Scientist: The target is a bacterial glutamyl-tRNA amidotransferase.

Target sequence: MGDTLKQRIQEDTATAMRAKDKRRLGVLRLVGAAIKQREIDTRVALDDDGSIAVLEKMQKQRRDSQDQFEKGGRPDLAEQEAFEIAVIADYLPTPFTPAEIDTLLGEAIAESGATSLKDMGKVMSLLKLRLQGRAEMGAVSAKVKEKLSKTG

Starting minibinder: EEERRDRRKAFRRAIREALMRRFTELSILLKLWEGDDSFEGPEDRIEVEEQMKELRREMREVDR

The predicted pose of the binder on its target:
Amino acid sequence: MGDTLKQRIQEDTATAMRAKDKRRLGVLRLVGAAIKQREIDTRVALDDDGSIAVLEKMQKQRRDSQDQFEKGGRPDLAEQEAFEIAVIADYLPTPFTPAEIDTLLGEAIAESGATSLKDMGKVMSLLKLRLQGRAEMGAVSAKVKEKLSKTG
Amino acid sequence: EEERRDRRKAFRRAIREALMRRFTELSILLKLWEGDDSFEGPEDRIEVEEQMKELRREMREVDR
Repeated sequence: MGDTLKQRIQEDTATAMRAKDKRRLGVLRLVGAAIKQREIDTRVALDDDGSIAVLEKMQKQRRDSQDQFEKGGRPDLAEQEAFEIAVIADYLPTPFTPAEIDTLLGEAIAESGATSLKDMGKVMSLLKLRLQGRAEMGAVSAKVKEKLSKTG
Repeated sequence: EEERRDRRKAFRRAIREALMRRFTELSILLKLWEGDDSFEGPEDRIEVEEQMKELRREMREVDR
């Protein structure tokens, strides 16, 4: 299958529309709009890596909102965010396992020569590229911070 | 007492900001549809506009 991620999202949006799946359709329309807006802003058609970056940003925003809704006593709104996170996840590559993430973290630290928290930026830059779409970067950041604090 | 009030105020602000984020996303969608007469025309636009109106009502309720 040689279809791009954008094409798949477009096709699935049409499918959701024909099936009258309004919740899923609403999410896919927001995804499509975010990708299109990014292309307008950059004046370059997004490839799959660019599309994944947009999806990751959308998930991060929704995870942040979900946390705020839960802390603010609004689990009804948090549920909607969780639903959208799940829909977006269908278009991201298979997540790395915790063991794979630990391995990649160790490799990035070794390769960057990182020894302390001041090296955090170097490590995160390598990991962002290698983990794009396959790991939640807030959790990855916490693990890197923990590892670099111990070597400190 | 004042600390509890400040915490509730901070939570309400955070909730309002999350609702505003959704409002902004929908605004972008409508703007992109403005330049495109294709598919799903007026009915879909009305549904998005109604969602935006509901978000504004919710943001007002949070500010109470």

Every structure and binding verdict here comes from computation rather than experiment.

True or false: the Phe11Tyr + Ala14Gly + Arg22Gln variant is predicted to bind less tightly than the starting design.

Colleague: False; it is predicted to bind more tightly and becomes the working design. All three changes are in the binder's first helix. Tyr11 still rests against target Lys71 and Gly72, while Gly14 only grazes target Gln68. Arg22 formed salt bridges with target Glu81 and Glu84 but sat near the positive Arg62; neutral Gln22 hydrogen-bonds to Glu81 instead. Easing that repulsion may help, though no change can be credited alone.

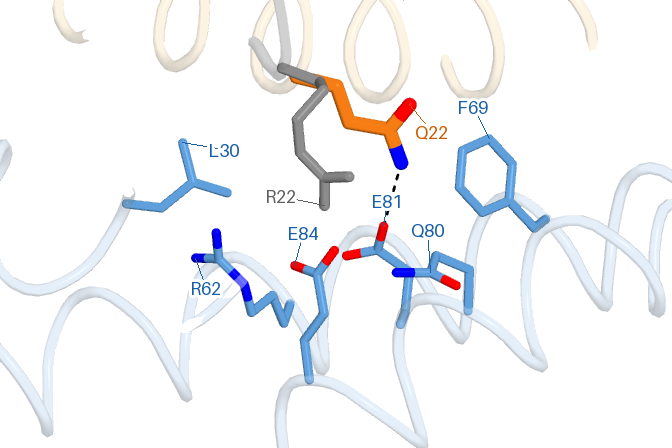
Arg22Gln near target Arg62, Glu81 and Glu84, with the old side chain gray, the new one orange and target residues blue. These views use one predicted model apiece and draw its polar contacts as dashes; a bond that most other predictions lack is treated as absent in the text.

Scientist: Could you help me understand how Leu19Met affects predicted recognition of the target?

Colleague: Recognition looks essentially the same, so Leu19 stays. Both side chains lie against target Phe69, which apparently accepts either hydrophobic partner.

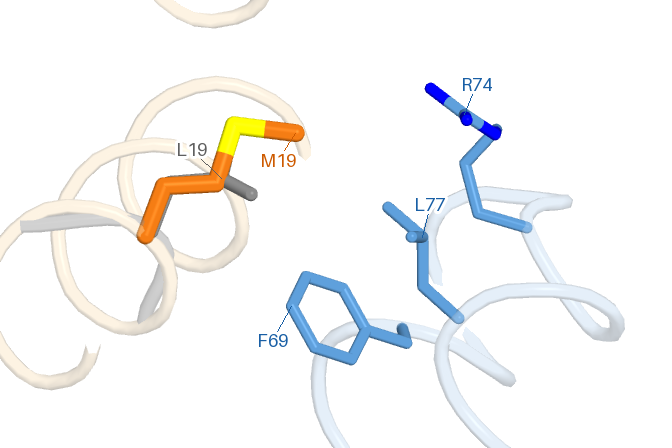
Leu19Met with target Phe69, Arg74 and Leu77.

Scientist: Is the binder improved by Gly14Ile + Leu26Ser + Leu29Phe?

Colleague: It appears not; predicted binding worsens sharply. Ile14 makes fuller contact with target Gln68, Ser26 skims target Leu30 as leucine did, and Phe29 keeps leucine's partners, target Arg29 and Ala33. The contacts don't explain the drop. The ring might crowd its site, or serine might weaken the helix.

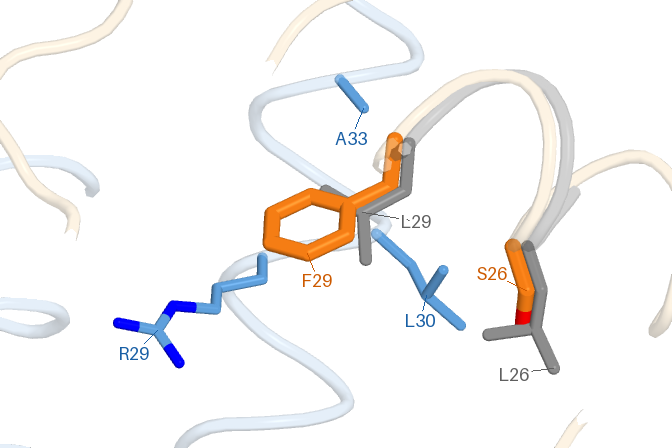
Leu29Phe and Leu26Ser with target Arg29, Leu30 and Ala33.

Scientist: True or false: Tyr11His would cost the binder some predicted binding.

Colleague: False; modelled binding is retained, and we keep tyrosine. Histidine covers the same target residues, Lys71 and Gly72, and adds a hydrogen bond to the Lys71 backbone. That brings no evident gain, perhaps because water could satisfy the same groups.

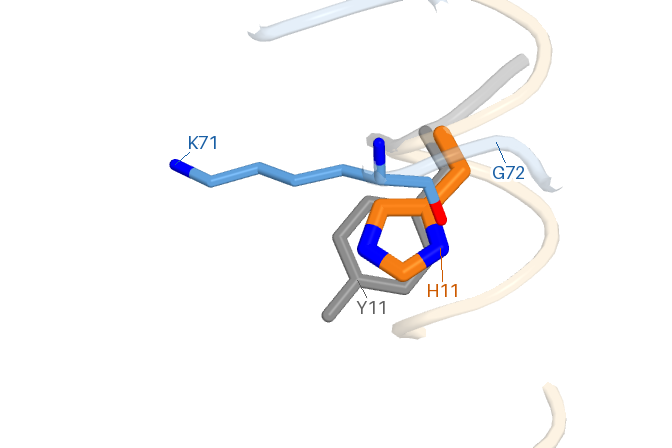
Tyr11His with target Lys71 and Gly72.

Scientist: Should Leu32Tyr + Glu40Leu + Asp44Leu be considered a downgrade from the working design?

Colleague: No, it is predicted to be a lateral move and isn't adopted. Tyr32 gives up target Ala33, keeps Lys36, reaches Ile40 and adds a hydrogen bond to Gln37. In the binder's loop, Leu40 meets target Met17 as glutamate did. In the second helix, Leu44 cannot make aspartate's salt bridge to target Arg29. Gains and losses may cancel.

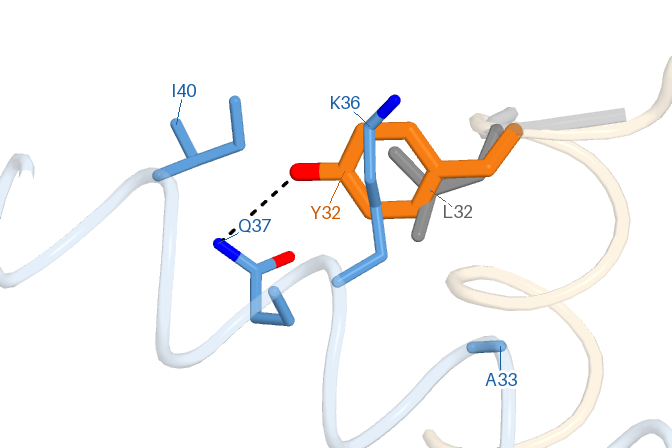
Leu32Tyr with target Ala33, Lys36, Gln37 and Ile40.

Scientist: True or false: the Ala18Leu + Leu19Ala + Glu47Asp variant is expected to bind less tightly than the working design.

Colleague: True, much less tightly in the prediction. Ala18 fitted against target Ser65 and Phe69, whereas leucine touches only Phe69. Ala19 loses its hold on that ring, and the shorter Asp47 loses the salt bridge to target Lys22. Binder Gln22's hydrogen bond also goes, and contacts around binder Tyr11 rearrange, suggesting that the helix shifts.

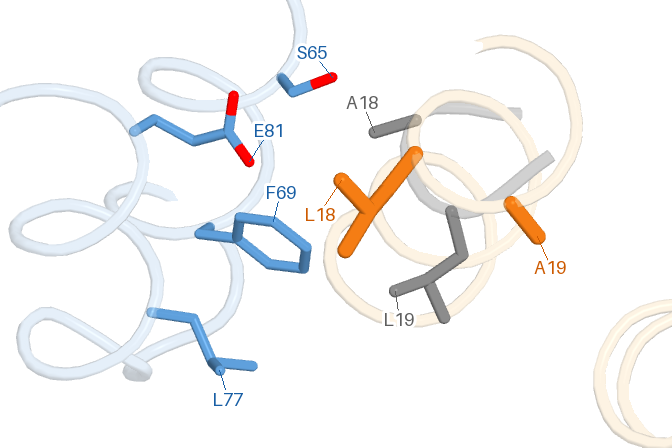
Ala18Leu and Leu19Ala with target Ser65, Phe69, Leu77 and Glu81.

Scientist: I wonder what Glu40Phe does to modelled recognition.

Colleague: It looks essentially unchanged, so glutamate stays. This loop residue trades contact with target Met17 for contact with target Arg29. Aromatic rings can pair well with arginine, but here the exchange seems even.

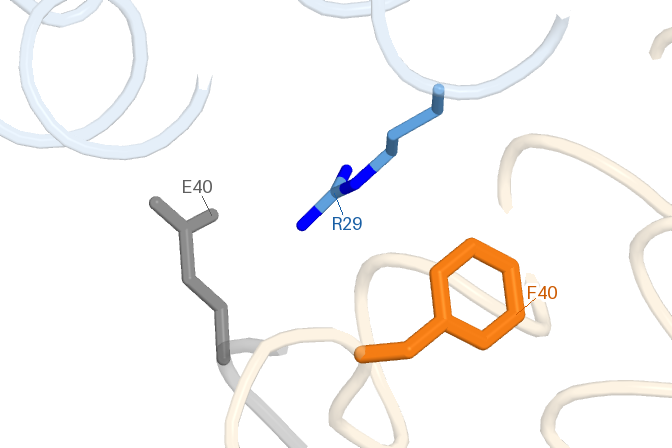
Glu40Phe near target Arg29, with the old binder laid onto the new pose.

Scientist: Does Glu25Leu + Ile28Thr + Leu32Glu improve the binder?

Colleague: It appears not; it fares far worse, and the prediction cannot place it reliably on the target. The new contacts are therefore unknown. The changes remove Glu25's salt bridge to target Arg62, shrink the residue against target Gln37, and put a charge where leucine met target Ala33, Lys36 and Gln37. Any of these could contribute.

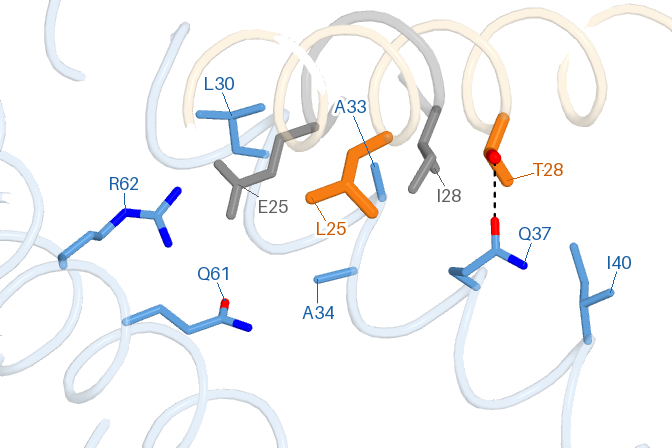
Glu25Leu and Ile28Thr with target residues including Ala33, Gln37 and Arg62.

Scientist: True or false: Ile28Thr + Leu32Phe + Asp44Glu would sacrifice some computed binding.

Colleague: False; it holds about level, and the working design stands. Thr28 only brushes target Ala33 and Gln37, while Phe32 adds target Ile40 to leucine's contacts. Glu44 preserves the salt bridge to target Arg29. Threonine at 28 is thus tolerated in this company, so it seems unlikely to explain the previous collapse alone.

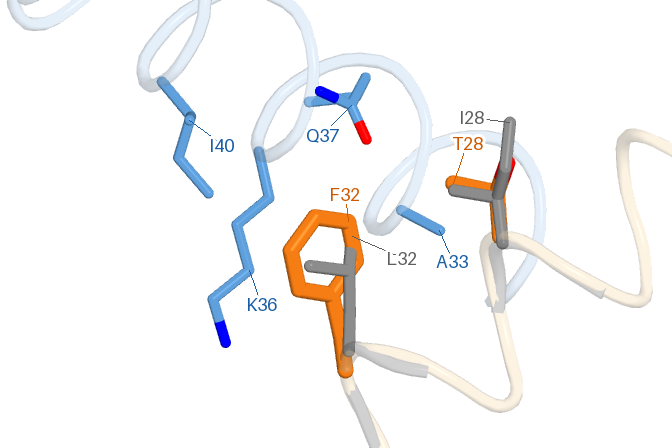
Leu32Phe and Ile28Thr with target Ala33, Lys36, Gln37 and Ile40.

Scientist: We would like to know whether Glu25Tyr counts as a downgrade.

Colleague: Yes, a large predicted downgrade, with no trustworthy binding arrangement. Tyrosine cannot replace glutamate's salt bridge to target Arg62, and its bulk may also be hard to fit. Since leucine here accompanied a similar collapse, I infer that the charge pair anchors the interface.

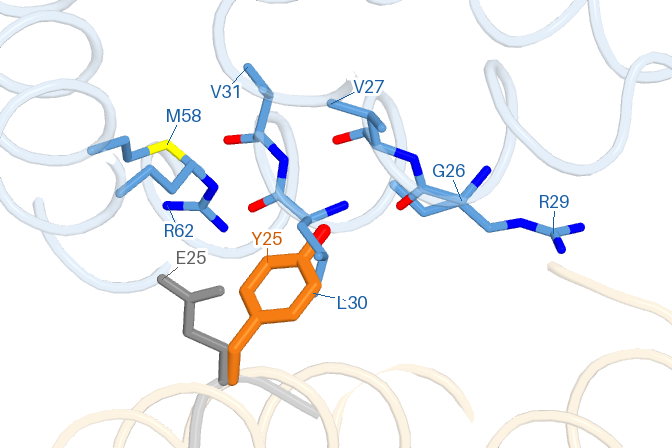
Glu25Tyr near target Leu30, Met58 and Arg62, with the variant laid onto the earlier design's pose.

Scientist: True or false: Arg21Leu + Asp44Glu + Glu58Trp binds less tightly than the working design in the model.

Colleague: True, modelled binding is weaker. Despite the nearby positive charge, binder Arg21 lay along target Gln61 and Arg62, hydrogen-bonded to Ser65 and formed a salt bridge with Glu81. Leucine retains just a glancing contact with Ser65. Trp58, in the second helix, trades a salt bridge with target Arg74 for contact with Leu77. Glu44 keeps its bridge, so the lost polar interactions at 21 and 58 are the likelier causes.

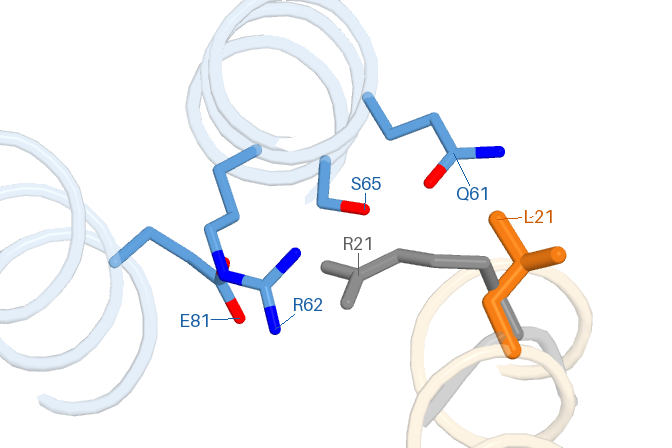
Arg21Leu with target Gln61, Arg62, Ser65 and Glu81.

Scientist: Help me understand the effect of Ala18Thr + Leu26Tyr + Phe39Ile on recognition.

Colleague: Predicted recognition suffers. Thr18 keeps target Ser65 and Phe69, Tyr26 leans more fully on target Leu30, and Ile39 remains marginal, near target Met17 and Arg29. Binder Glu40 loses Met17. The contacts offer no clear cause, though branched threonine suits a helix less well than alanine and needs more room.

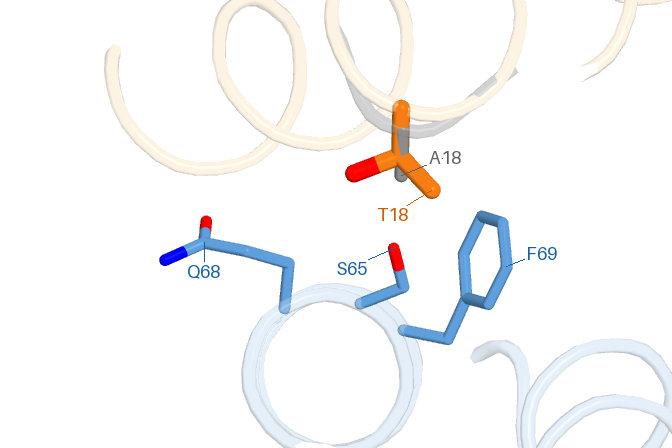
Ala18Thr with target Ser65, Gln68 and Phe69.

Scientist: Is the binder improved by Ala18Arg?

Colleague: It appears not; predicted binding worsens. Arginine keeps target Ser65 and Phe69 and even adds Gln68, so extra contact is no guarantee of benefit. With leucine and threonine also appearing in poorer candidates, this site probably favors a small side chain that lets the helices sit close.

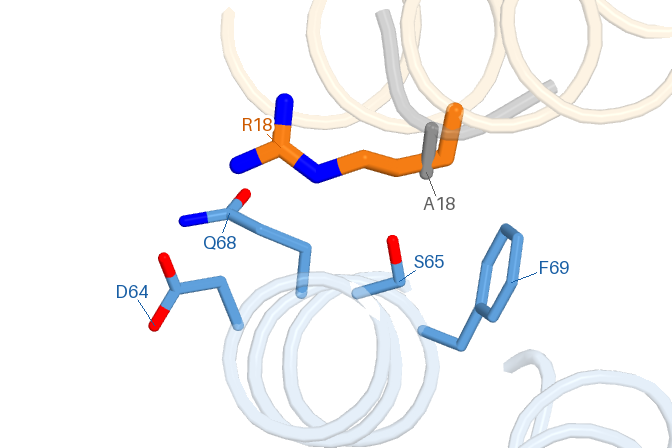
Ala18Arg with target Asp64, Ser65, Gln68 and Phe69.

Scientist: True or false: Phe39Leu would cost some predicted binding.

Colleague: False; it is retained, and Phe39 stays. The ring only skimmed target Arg29, and leucine finds no lasting partner, so there was probably little to lose at this loop position.

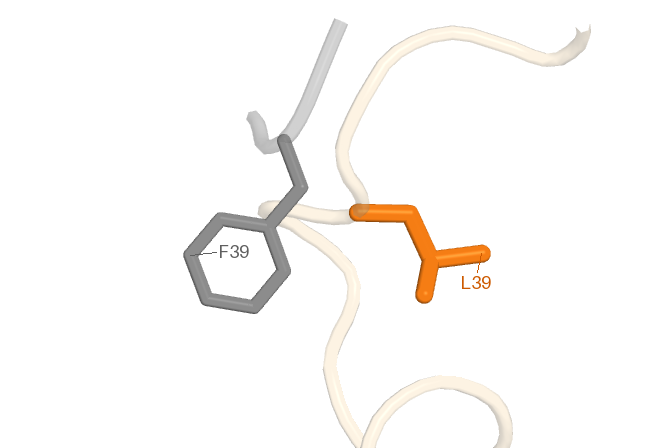
Phe39Leu, with the old binder laid onto the new pose and no target residue close enough to draw.

Scientist: Should Leu32Phe alone be considered a downgrade?

Colleague: No, it is a predicted upgrade and becomes the working design. The ring keeps target Ala33, Lys36 and Gln37 and extends to Ile40, plausibly burying more nonpolar surface. At target Arg29, binder Ser38 gains a hydrogen bond, while binder Asp44 loses some contact but keeps its salt bridge. Earlier candidates with a ring at 32 also reached Ile40, so their accompanying changes may have masked a benefit.

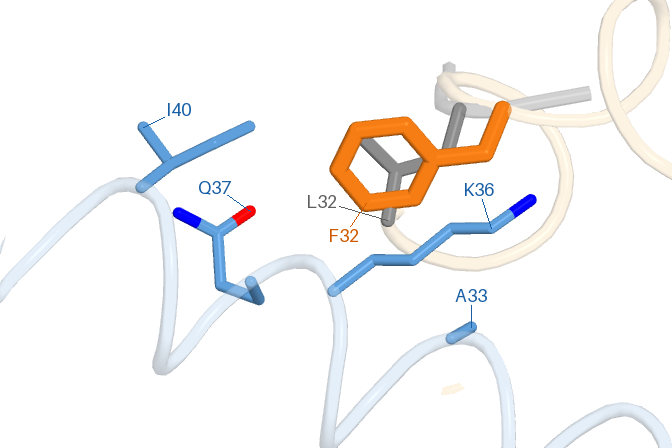
Leu32Phe with target Ala33, Lys36, Gln37 and Ile40.

Scientist: True or false: Arg21Asn + Ser38Trp + Phe39Pro is predicted to bind less tightly than this working design.

Colleague: True, by a wide margin. The short Asn21 touches only target Gln61, losing Arg62, Ser65 and Glu81. In the loop, Trp38 rests on target Arg29 without serine's side-chain and backbone hydrogen bonds, and position 39 switches from Arg29 to target Met17. Polar links vanish at separate sites, so the blame may be shared.

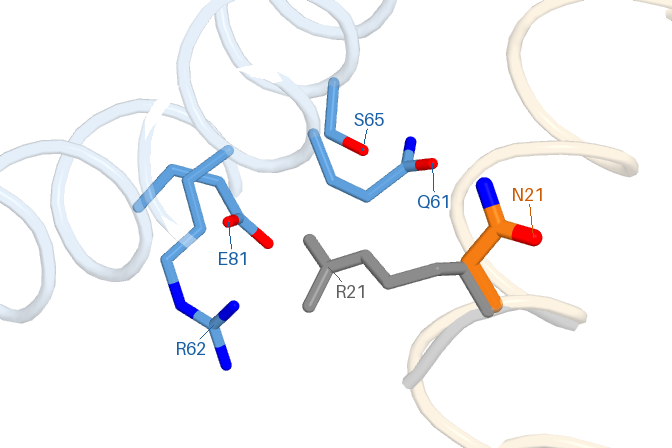
Arg21Asn with target Gln61, Arg62, Ser65 and Glu81.

Scientist: I wonder how Trp33Phe affects recognition.

Colleague: It suffers in the prediction, although neither ring holds a persistent target contact. Binder Ser38 loses a hydrogen bond to target Arg29, while binder Asp37 gains a salt bridge to target Lys36 and binder Asp44 regains fuller contact with Arg29. The effect looks indirect; tryptophan may help position the neighboring loop.

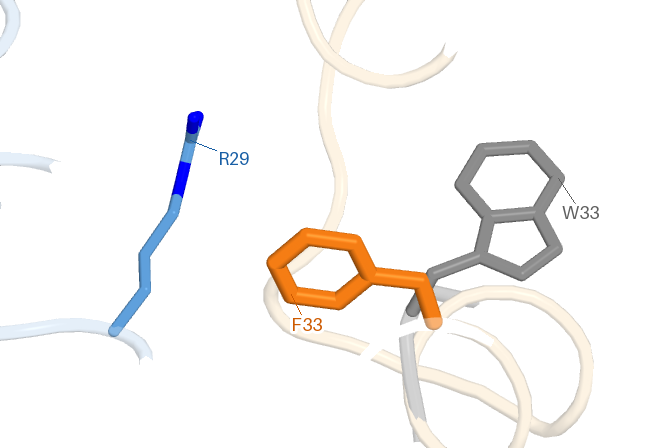
Trp33Phe near target Arg29.

Scientist: Does Tyr11Leu + Ile15Met + Leu26His make a better binder?

Colleague: It appears not; predicted binding is about the same, and the changes aren't kept. Leu11 still covers target Lys71 and Gly72, Met15 adds target Arg74 to isoleucine's Phe69 and Gly72, and His26 sits more fully against target Leu30. These positions seem accommodating.

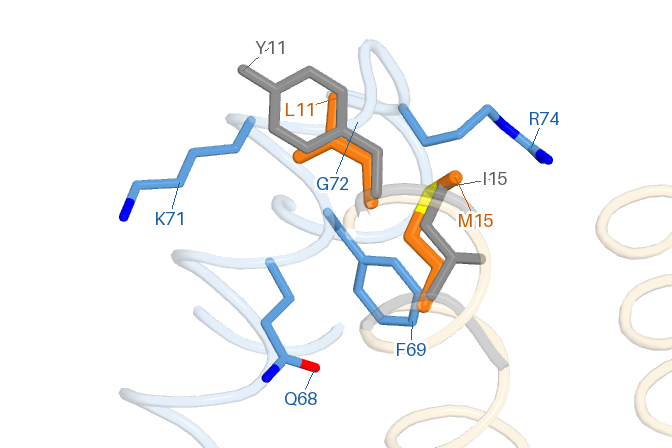
Ile15Met and Tyr11Leu with target Gln68, Phe69, Lys71, Gly72 and Arg74.

Scientist: True or false: Arg21Asn + Leu26His + Asp44Glu would cost the binder some expected binding.

Colleague: True, a great deal is predicted to be lost. Asn21 again keeps only target Gln61, and His26 meets target Leu30. Glu44 touches target Arg29 without a salt bridge; binder Glu40 takes that over, while binder Ser38 and Phe39 let go of Arg29. His26 and Glu44 each appeared in neutral candidates, making the loss of Arg21 the leading suspect.

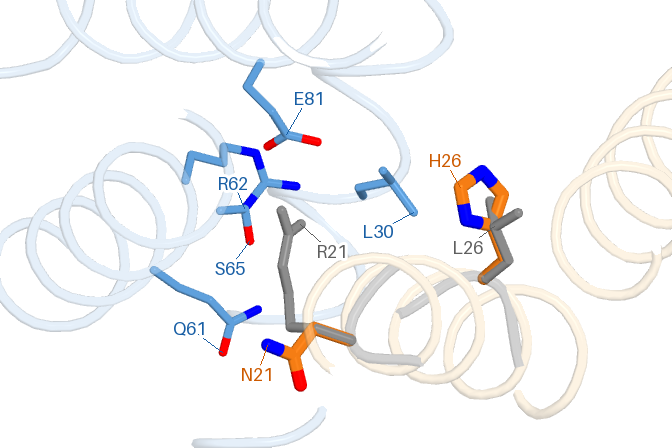
Arg21Asn and Leu26His with target Leu30, Gln61, Arg62, Ser65 and Glu81.

Scientist: Which design comes out best overall?

Colleague: The one carrying Phe11Tyr + Ala14Gly + Arg22Gln + Leu32Phe. It is predicted to bind far better than the start, with a confidently modelled interface.

Final sequence: EEERRDRRKAYRRGIREALMRQFTELSILLKFWEGDDSFEGPEDRIEVEEQMKELRREMREVDR

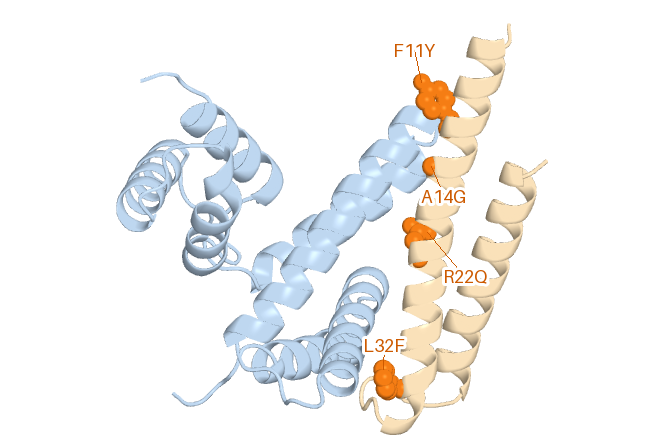
The whole final complex, with the target pale blue, the binder pale orange and side chains that differ from the start as orange spheres.

Scientist: So what does this target want from a binder?

Colleague: The predictions favor a first helix held by well-placed charges: glutamate at 25 facing target Arg62, and arginine at 21 reaching target Ser65 and Glu81. Neutral glutamine at 22 fits beside them, though its own contribution isn't isolated.

Around that center, they favor small alanine at 18 and hydrophobic residues at 15 and 19 against target Phe69, leucine at 29 by target Ala33, and phenylalanine at 32 reaching target Ile40. Beyond the helix, the best model has binder Ser38 and Asp44 engaging target Arg29, Glu47 paired with target Lys22, and Glu58 with target Arg74. Binder positions 11, 39 and 40 look more permissive.

The predictions argue against replacing Glu25 or Arg21 with uncharged residues, enlarging Ala18, or shrinking Trp33 merely because it lacks a steady target contact.